# Tuning a minibinder against a transcriptional regulator

The surface this binder covers on its target, a transcriptional regulator, is mostly helical: a patch of isoleucine, leucine and phenylalanine side chains bordered by charged residues. The 73-residue minibinder meets it mainly with three strands and nearby loops.

Target sequence: MALTRDFRETIRERAQSEPAFRQALLREGLQLIYDGDLATGRSILRNYINATVGFTELSKMTQISSPSLQRMFGPNGNPTVENLFGVIGHLQRHERVSVELQMHTY

Starting binder: MSKYKVKPRRRLVGGELGYTMAFILEKETNELVAILDAFKGSEPSLDITKIKDKKEIKKAALDYYEKHIKPNQ

Structure prediction before any mutation:
Amino acid sequence: MALTRDFRETIRERAQSEPAFRQALLREGLQLIYDGDLATGRSILRNYINATVGFTELSKMTQISSPSLQRMFGPNGNPTVENLFGVIGHLQRHERVSVELQMHTY
Amino acid sequence: MSKYKVKPRRRLVGGELGYTMAFILEKETNELVAILDAFKGSEPSLDITKIKDKKEIKKAALDYYEKHIKPNQ
Repeated sequence: MALTRDFRETIRERAQSEPAFRQALLREGLQLIYDGDLATGRSILRNYINATVGFTELSKMTQISSPSLQRMFGPNGNPTVENLFGVIGHLQRHERVSVELQMHTY
Repeated sequence: MSKYKVKPRRRLVGGELGYTMAFILEKETNELVAILDAFKGSEPSLDITKIKDKKEIKKAALDYYEKHIKPNQ
């Protein structure tokens, strides 16, 4: 079996070149948070941040220090709801997307 | 046991369950190390971060695909 894209070295390179891919990364990170898998969701959002705005610029946008933001999305982070969703809001504006919620019955 | 886990992001495609993306994560840290694109009717593809465990990550992704995705397509 051949994996046609297994030679890409970083997710960052793909996120920078493919808007649909980085938007999917942001969307799935948010969905994981809504599903209650906060640790995985924060990890995905960290990869999105590193590939796009970066923590230095995010610090300027949010008025939260870069070390605090890095802890927030690090493996041991426990951000407040206010801080987490405040940052999410800035990420959505930076990506220039409007997020709409959809519900499906199981 | 593998030090990697797979978190599927399942989607309905045409009213049926399908996979469009699965995250391969390191168990201890939840660090994202690869993304598997697995769509019904197509060959899967894998994007791997720059880490030294590429062989083990590919194995974890392929094992998951063969056991949990391919049989449901």

The structures and binding effects here are computed predictions, presumably sensible estimates, and none has been measured. Each variant is built on, and compared with, the best design so far.

## 1. Leu32→Pro

The binder's Leu32 sits in a loop against target Ile11, Ile44 and Asn47. With proline in its place, the binder appears to underperform the starting design in the prediction, so leucine stays. No reliable bound arrangement emerges, possibly because proline both removes hydrophobic reach and restricts the backbone.

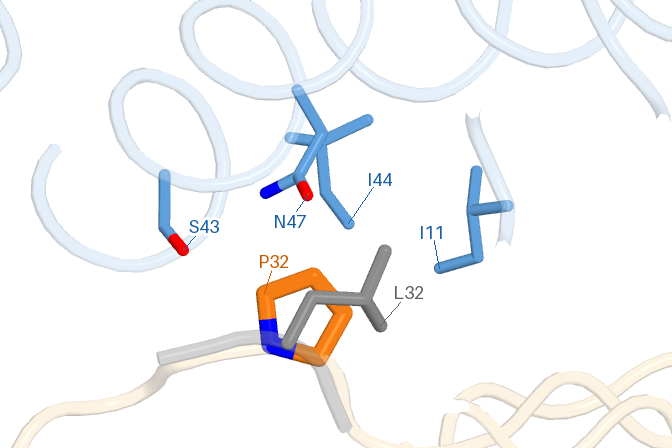
Leu32→Pro near target Ile11, Ile44 and Asn47, with the old side chain gray, the new one orange and target residues blue. These views use one predicted model apiece and draw its polar contacts as dashes; the description keeps to bonds found in a majority of the models.

## 2. Leu12→Glu and Ile35→Val

Leu12, on the binder's first strand, has no consistent partner, while Ile35, on the third, touches target Ile11 and Phe21. Adding both mutations is predicted to tighten binding, and they are carried forward. Glu12 still has no regular contact, and Val35 keeps both partners. The smaller side chain may fit more comfortably, though this pair alone cannot assign credit.

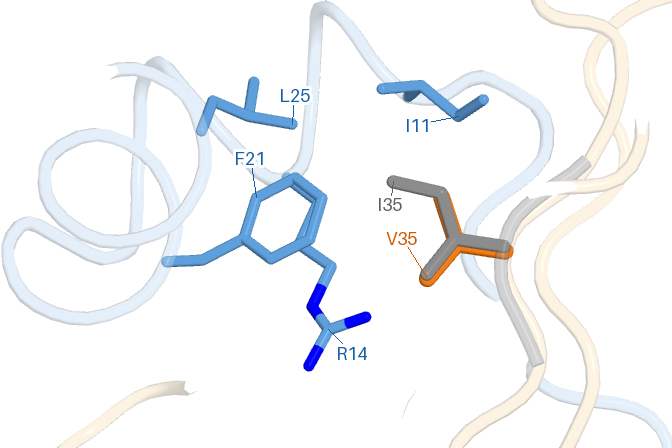
Ile35→Val beside target Ile11, Arg14, Phe21 and Leu25.

## 3. Asp37→Ser and Lys54→Met

The binder's third-strand Asp37 forms a salt bridge with target Arg14, and its helical Lys54 lies near the similarly charged target Arg5. Together, these mutations leave predicted binding about the same and are not kept. In a shifted pose, Ser37 hydrogen-bonds to target Arg14 and Met54 meets target Phe7. New contacts may offset the lost salt bridge.

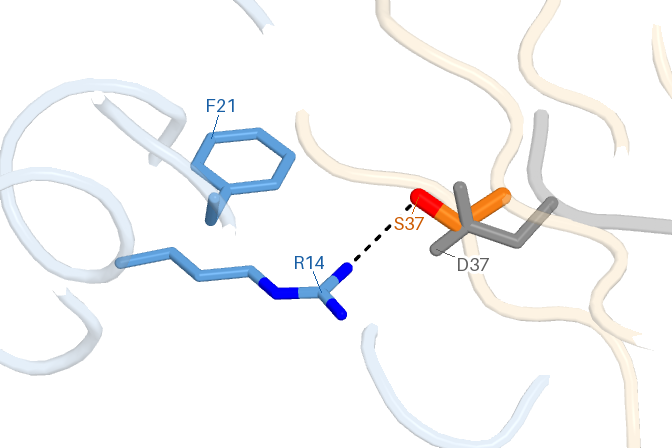
Asp37→Ser with target Arg14 and Phe21.

## 4. Val35→Ile

This restores isoleucine where the binder's Val35 meets target Ile11 and Phe21, while retaining Glu12. Predicted affinity falls relative to the best design so far, so valine stays. Ile35 touches only target Ile11, which the binder's Leu32 no longer reaches. This isolates a benefit from valine and suggests that one extra carbon disturbs the neighboring packing.

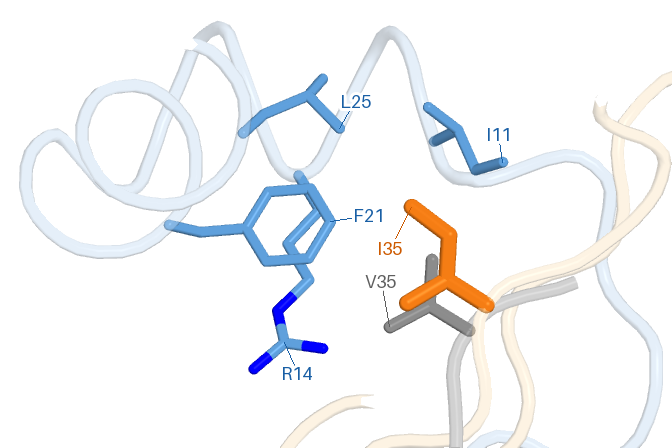
Val35→Ile among target Ile11, Arg14, Phe21 and Leu25.

## 5. Phe23→Met

From the binder's second strand, Phe23 nestles against target Leu25, Glu28, Leu32 and Ile44. With methionine there, the modelled binder falls far short of the best design so far, and the mutation is dropped. The complex has no dependable predicted structure. A flexible chain probably cannot replace the broad, rigid face of the ring.

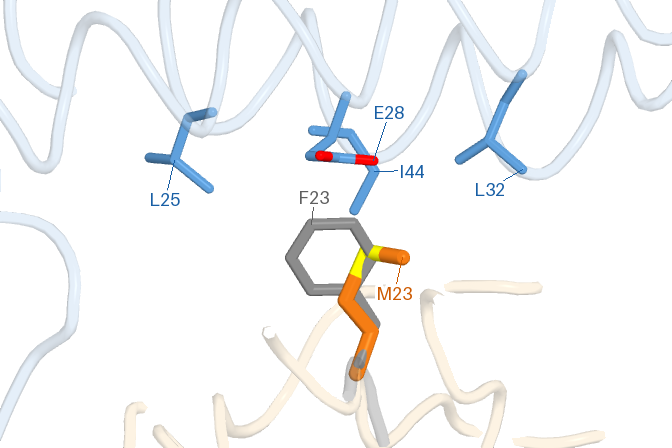
Phe23→Met facing target Leu25, Glu28, Leu32 and Ile44.

## 6. Val35→Tyr

Here a large aromatic residue replaces the binder's valine next to target Ile11 and Phe21. Adding tyrosine is expected to make binding much weaker, so it is not retained. The binder cannot be placed with confidence. The ring plausibly crowds the site, and burying its hydroxyl could add a further cost.

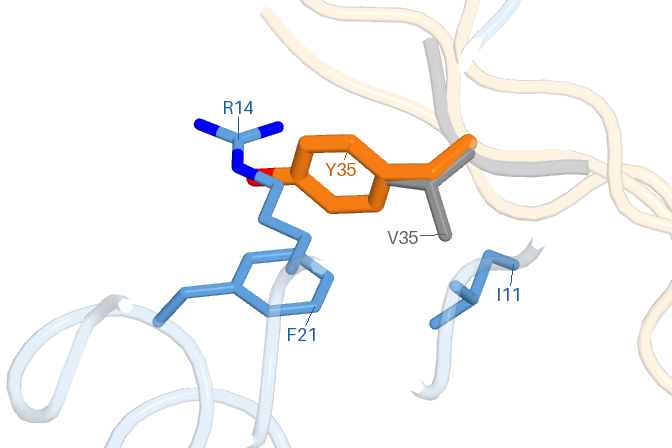
Val35→Tyr near target Ile11, Arg14 and Phe21.

## 7. Val35→Phe

Phenylalanine offers a ring without the hydroxyl to valine's partners, target Ile11 and Phe21. In this binder, it reduces predicted binding, and valine remains. Phe35 reaches both partners, but the binder's Met21 trades target Phe21 for target Glu28. The bulk seems to be accommodated at the expense of nearby packing.

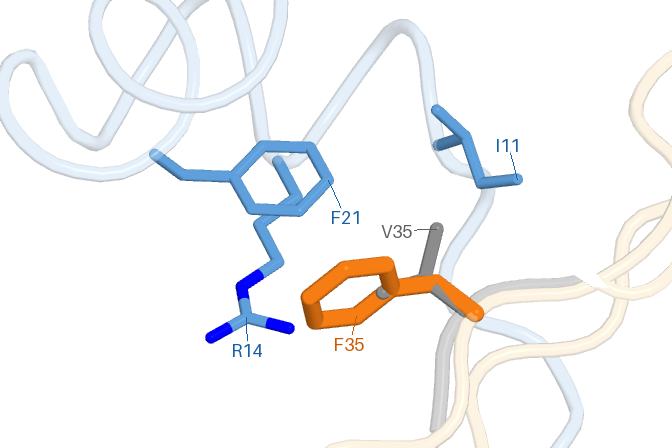
Val35→Phe alongside target Ile11, Arg14 and Phe21.

## 8. Glu31→Gln and Asp47→Lys

Both positions are in binder loops. Glu31 grazes target Ser43 and Arg46, while Asp47 pairs with target Arg14 and lies near target Asp6. For this variant, computed affinity falls sharply, and neither mutation is kept.

The binder repositions, with Gln31 hydrogen-bonding to target Arg46 and Lys47 lying against target Glu9 and Arg14. The binder's Arg11 also approaches target Arg14. Charge repulsion is a reasonable suspect, but the two mutations' effects cannot be separated.

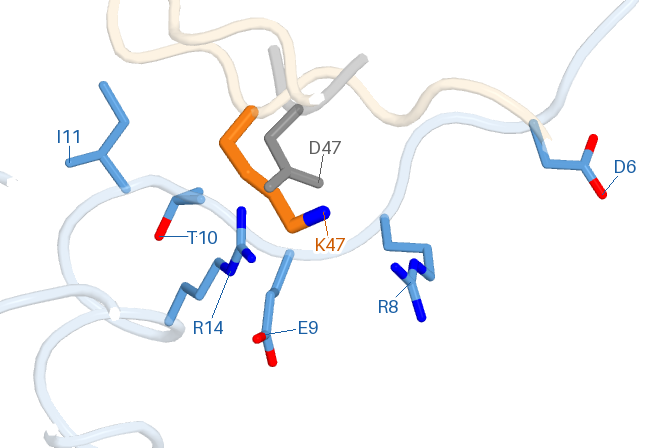
Asp47→Lys with nearby target residues, including Asp6, Glu9 and Arg14.

## 9. Arg9→Leu

Arg9, on the binder's first strand, forms salt bridges with target Glu28 and Asp35 and rests against target Glu28 and Leu32. With leucine in place, the modelled binder roughly matches the best design so far, which keeps arginine. Leu9 retains only the packing against target Glu28. Nonpolar contact may compensate for salt bridges whose net value in water is modest.

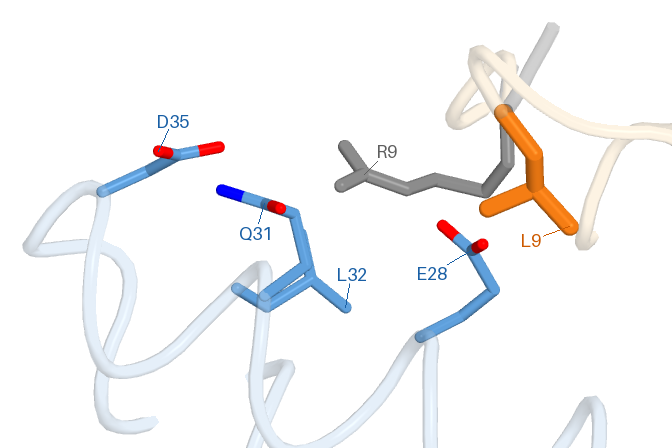
Arg9→Leu opposite target Glu28, Gln31, Leu32 and Asp35.

## 10. Val35→Ile and Thr49→Ala

The binder's Val35 touches target Ile11 and Phe21, and its loop residue Thr49 also meets that isoleucine. Adding these mutations is predicted to weaken binding, so both are discarded. The replacements keep their partners, but the binder's helix loses contact with target Met1 and Leu3. Since Ile35 is unfavorable alone, alanine's contribution is unclear.

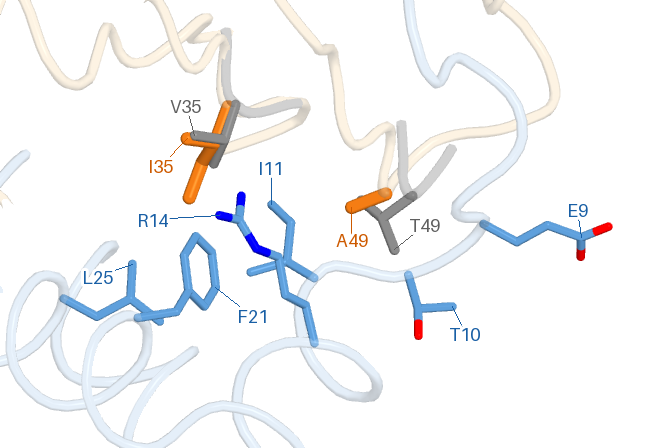
Val35→Ile and Thr49→Ala around target Thr10, Ile11, Arg14 and Phe21.

## 11. Asn30→Asp

The binder's loop residue Asn30 makes a backbone hydrogen bond to target Ser43. In this binder, aspartate boosts predicted binding and joins the best design so far. Asp30 preserves that bond and adds contact with target Ala39, while the binder's Lys7 leaves target Leu32. These small changes do not clearly explain the gain.

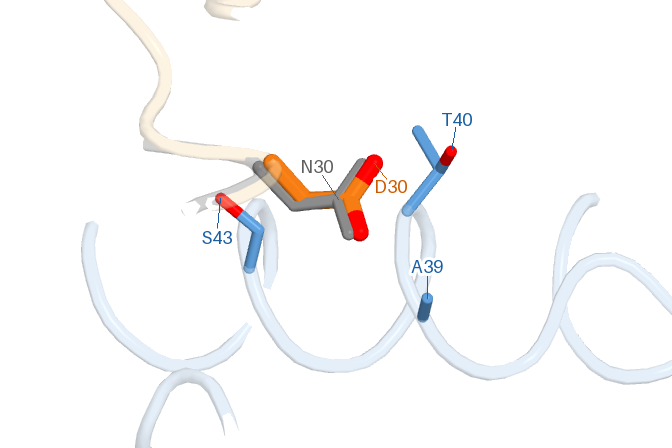
Asn30→Asp beside target Ala39, Thr40 and Ser43.

## 12. Asp37→Glu

The binder's Asp37 now forms salt bridges with both Arg5 and Arg14 of the target. For the glutamate variant, predicted affinity falls, so aspartate stays. Glu37 pairs only with target Arg14. The charge is unchanged, which suggests that the longer side chain positions it less well.

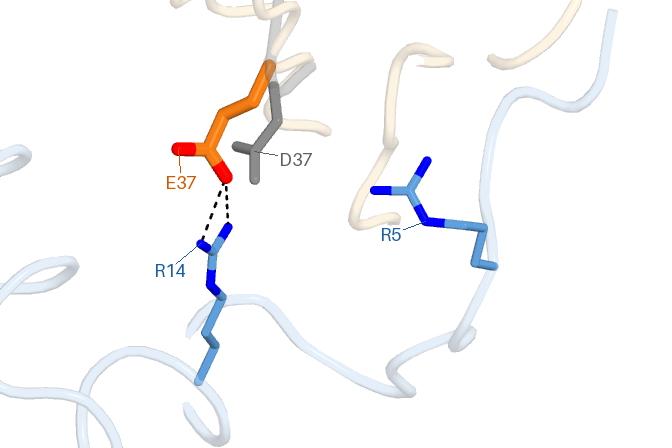
Asp37→Glu with target Arg5 and Arg14.

## 13. Arg11→Asn and Pro44→Phe

The binder's first-strand Arg11 lies against target Arg27 despite their shared charge, and its loop residue Pro44 touches target Met1. With both mutations in place, the binder is predicted to trail the best design so far by a wide margin, and neither is adopted. The pose changes, leaving Asn11 just brushing target Arg27 and Phe44 skimming target Arg5. Lost packing at either position could be responsible.

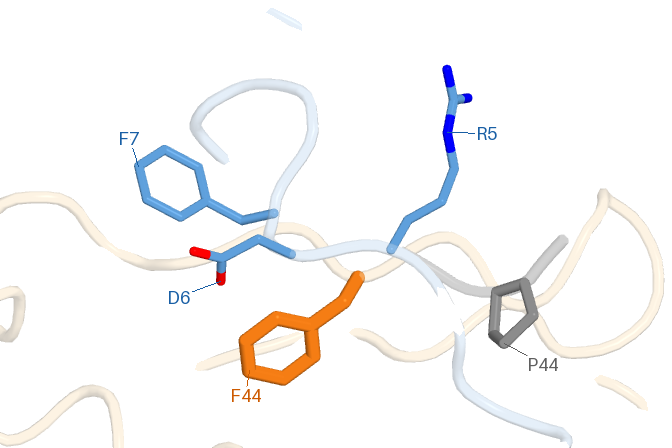
Pro44→Phe near target Arg5, Asp6 and Phe7, with the old binder laid onto the new pose.

## 14. Pro44→Asn

This time the binder's proline next to target Met1 changes alone. Adding asparagine is expected to make binding tighter, and it is carried forward. The binder settles differently: Asn44 only grazes target Leu3, and binder Met21 gains target Ala24. Binder Asp47 and Thr49 lose their contacts with target Arg14 and Ile11, respectively. A more flexible loop may let the strands seat better.

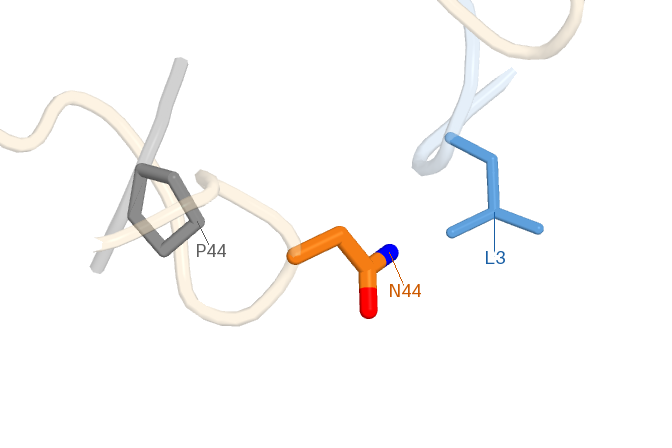
Pro44→Asn near target Leu3, with the old binder superimposed on the new pose.

## 15. Asp30→Asn

This reverses the earlier mutation at binder position 30, whose backbone still bonds to target Ser43. In this setting, asparagine does not appreciably alter predicted binding, so aspartate remains. Asn30 keeps that bond, touches target Ala39 and hydrogen-bonds to its backbone. Aspartate's earlier advantage seems to depend on the surrounding design.

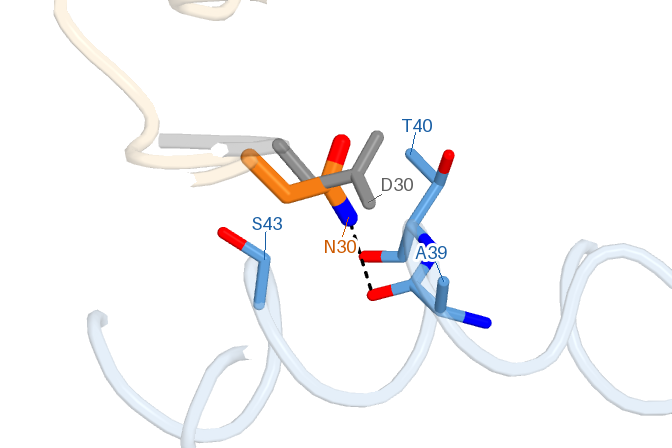
Asp30→Asn next to target Ala39, Thr40 and Ser43.

## 16. Arg9→Gln

The binder's Arg9 still bridges target Glu28 and Asp35 and leans on target Leu32. For the glutamine variant, computed affinity drops steeply, and arginine stays. In an altered pose, Gln9 bonds to the backbone of target Ala24 and touches target Arg27, while binder Phe23 loses target Leu32. Because leucine is tolerated at position 9, lost charge is an incomplete explanation. Glutamine may instead encourage a poorer alignment.

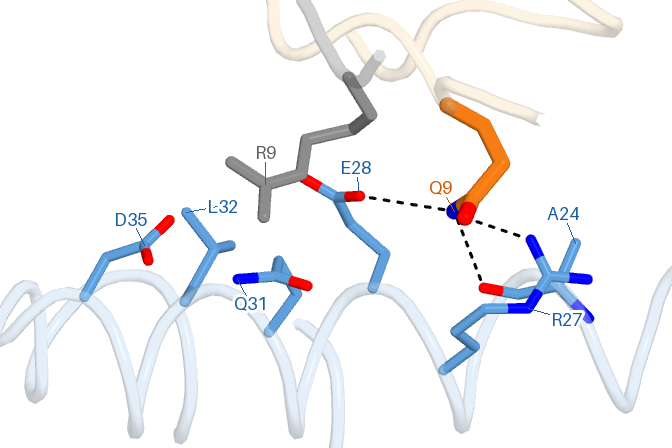
Arg9→Gln among target Ala24, Arg27, Glu28, Leu32 and Asp35.

## 17. Val35→Leu and Gly41→Leu

The binder's Val35 contacts target Ile11 and Phe21, whereas its loop residue Gly41 has no lasting partner. Adding both leucines is predicted to weaken binding, so they are left out. Leu35 loses target Ile11, and Leu41 finds no regular contact. A poorer fit at position 35 would agree with earlier variants, though replacing glycine could also strain the loop.

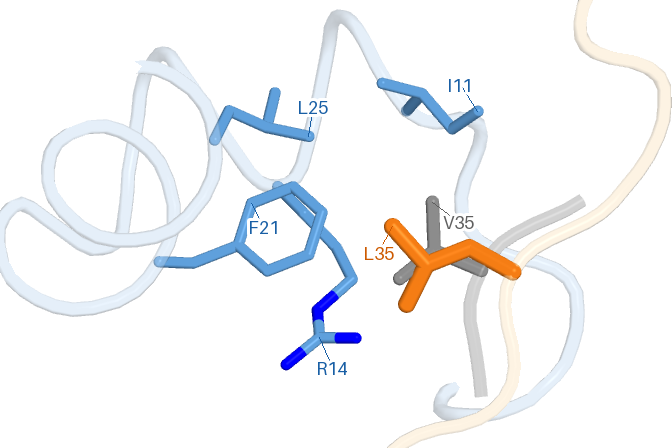
Val35→Leu facing target Ile11, Arg14, Phe21 and Leu25.

## 18. Glu31→Leu

The binder's loop residue Glu31 makes only glancing contact with target Ser43 and Arg46. In this binder, leucine leaves predicted binding essentially unchanged and is not adopted. Leu31 just brushes target Ser43, so it probably buries too little surface to matter.

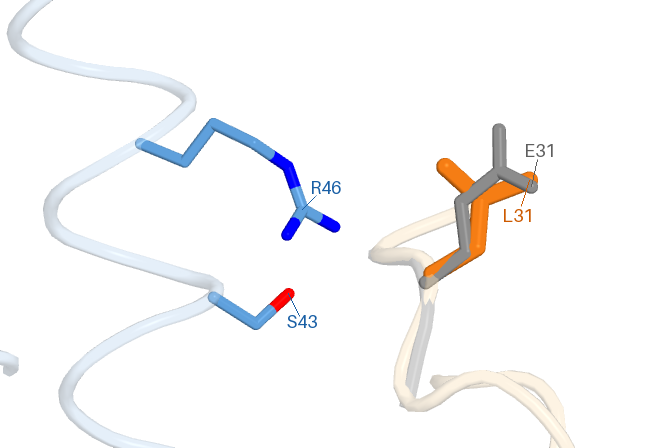
Glu31→Leu beside target Ser43 and Arg46.

## What this target wants from a binder

The best design overall is variant 14, which carries Leu12→Glu, Asn30→Asp, Ile35→Val and Pro44→Asn. It is predicted to bind far better than the starting design, with a confidently modelled interface.

Final binder: MSKYKVKPRRREVGGELGYTMAFILEKETDELVAVLDAFKGSENSLDITKIKDKKEIKKAALDYYEKHIKPNQ

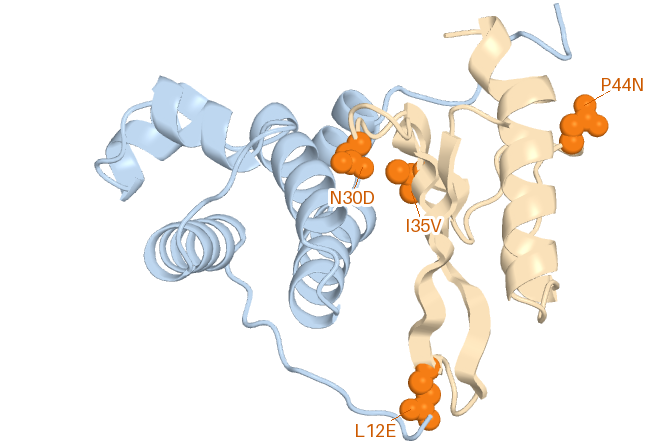
The final complex, with the target pale blue, the binder pale orange and side chains that differ from the start shown as orange spheres.

The predictions favor a closely fitted hydrophobic center. On the binder, that means phenylalanine at 23 against target Leu25, Leu32 and Ile44, leucine at 32 against target Ile11 and Ile44, and a compact valine at 35 against target Ile11 and Phe21.

Around that center, they favor a short acidic side chain at binder position 37, facing target Arg14, and arginine or leucine at 9, facing target Glu28. Asparagine is preferred to proline at 44, apparently for indirect reasons. In the final design, position 30 accepts aspartate or asparagine, and position 31 accepts glutamate or leucine.

The predictions argue against proline at binder position 32, methionine at 23, glutamine at 9, glutamate at 37 and the larger side chains tried at 35. They also strongly disfavor Glu31→Gln with Asp47→Lys, and Arg11→Asn with Pro44→Phe, although that evidence applies only to each pair as a whole.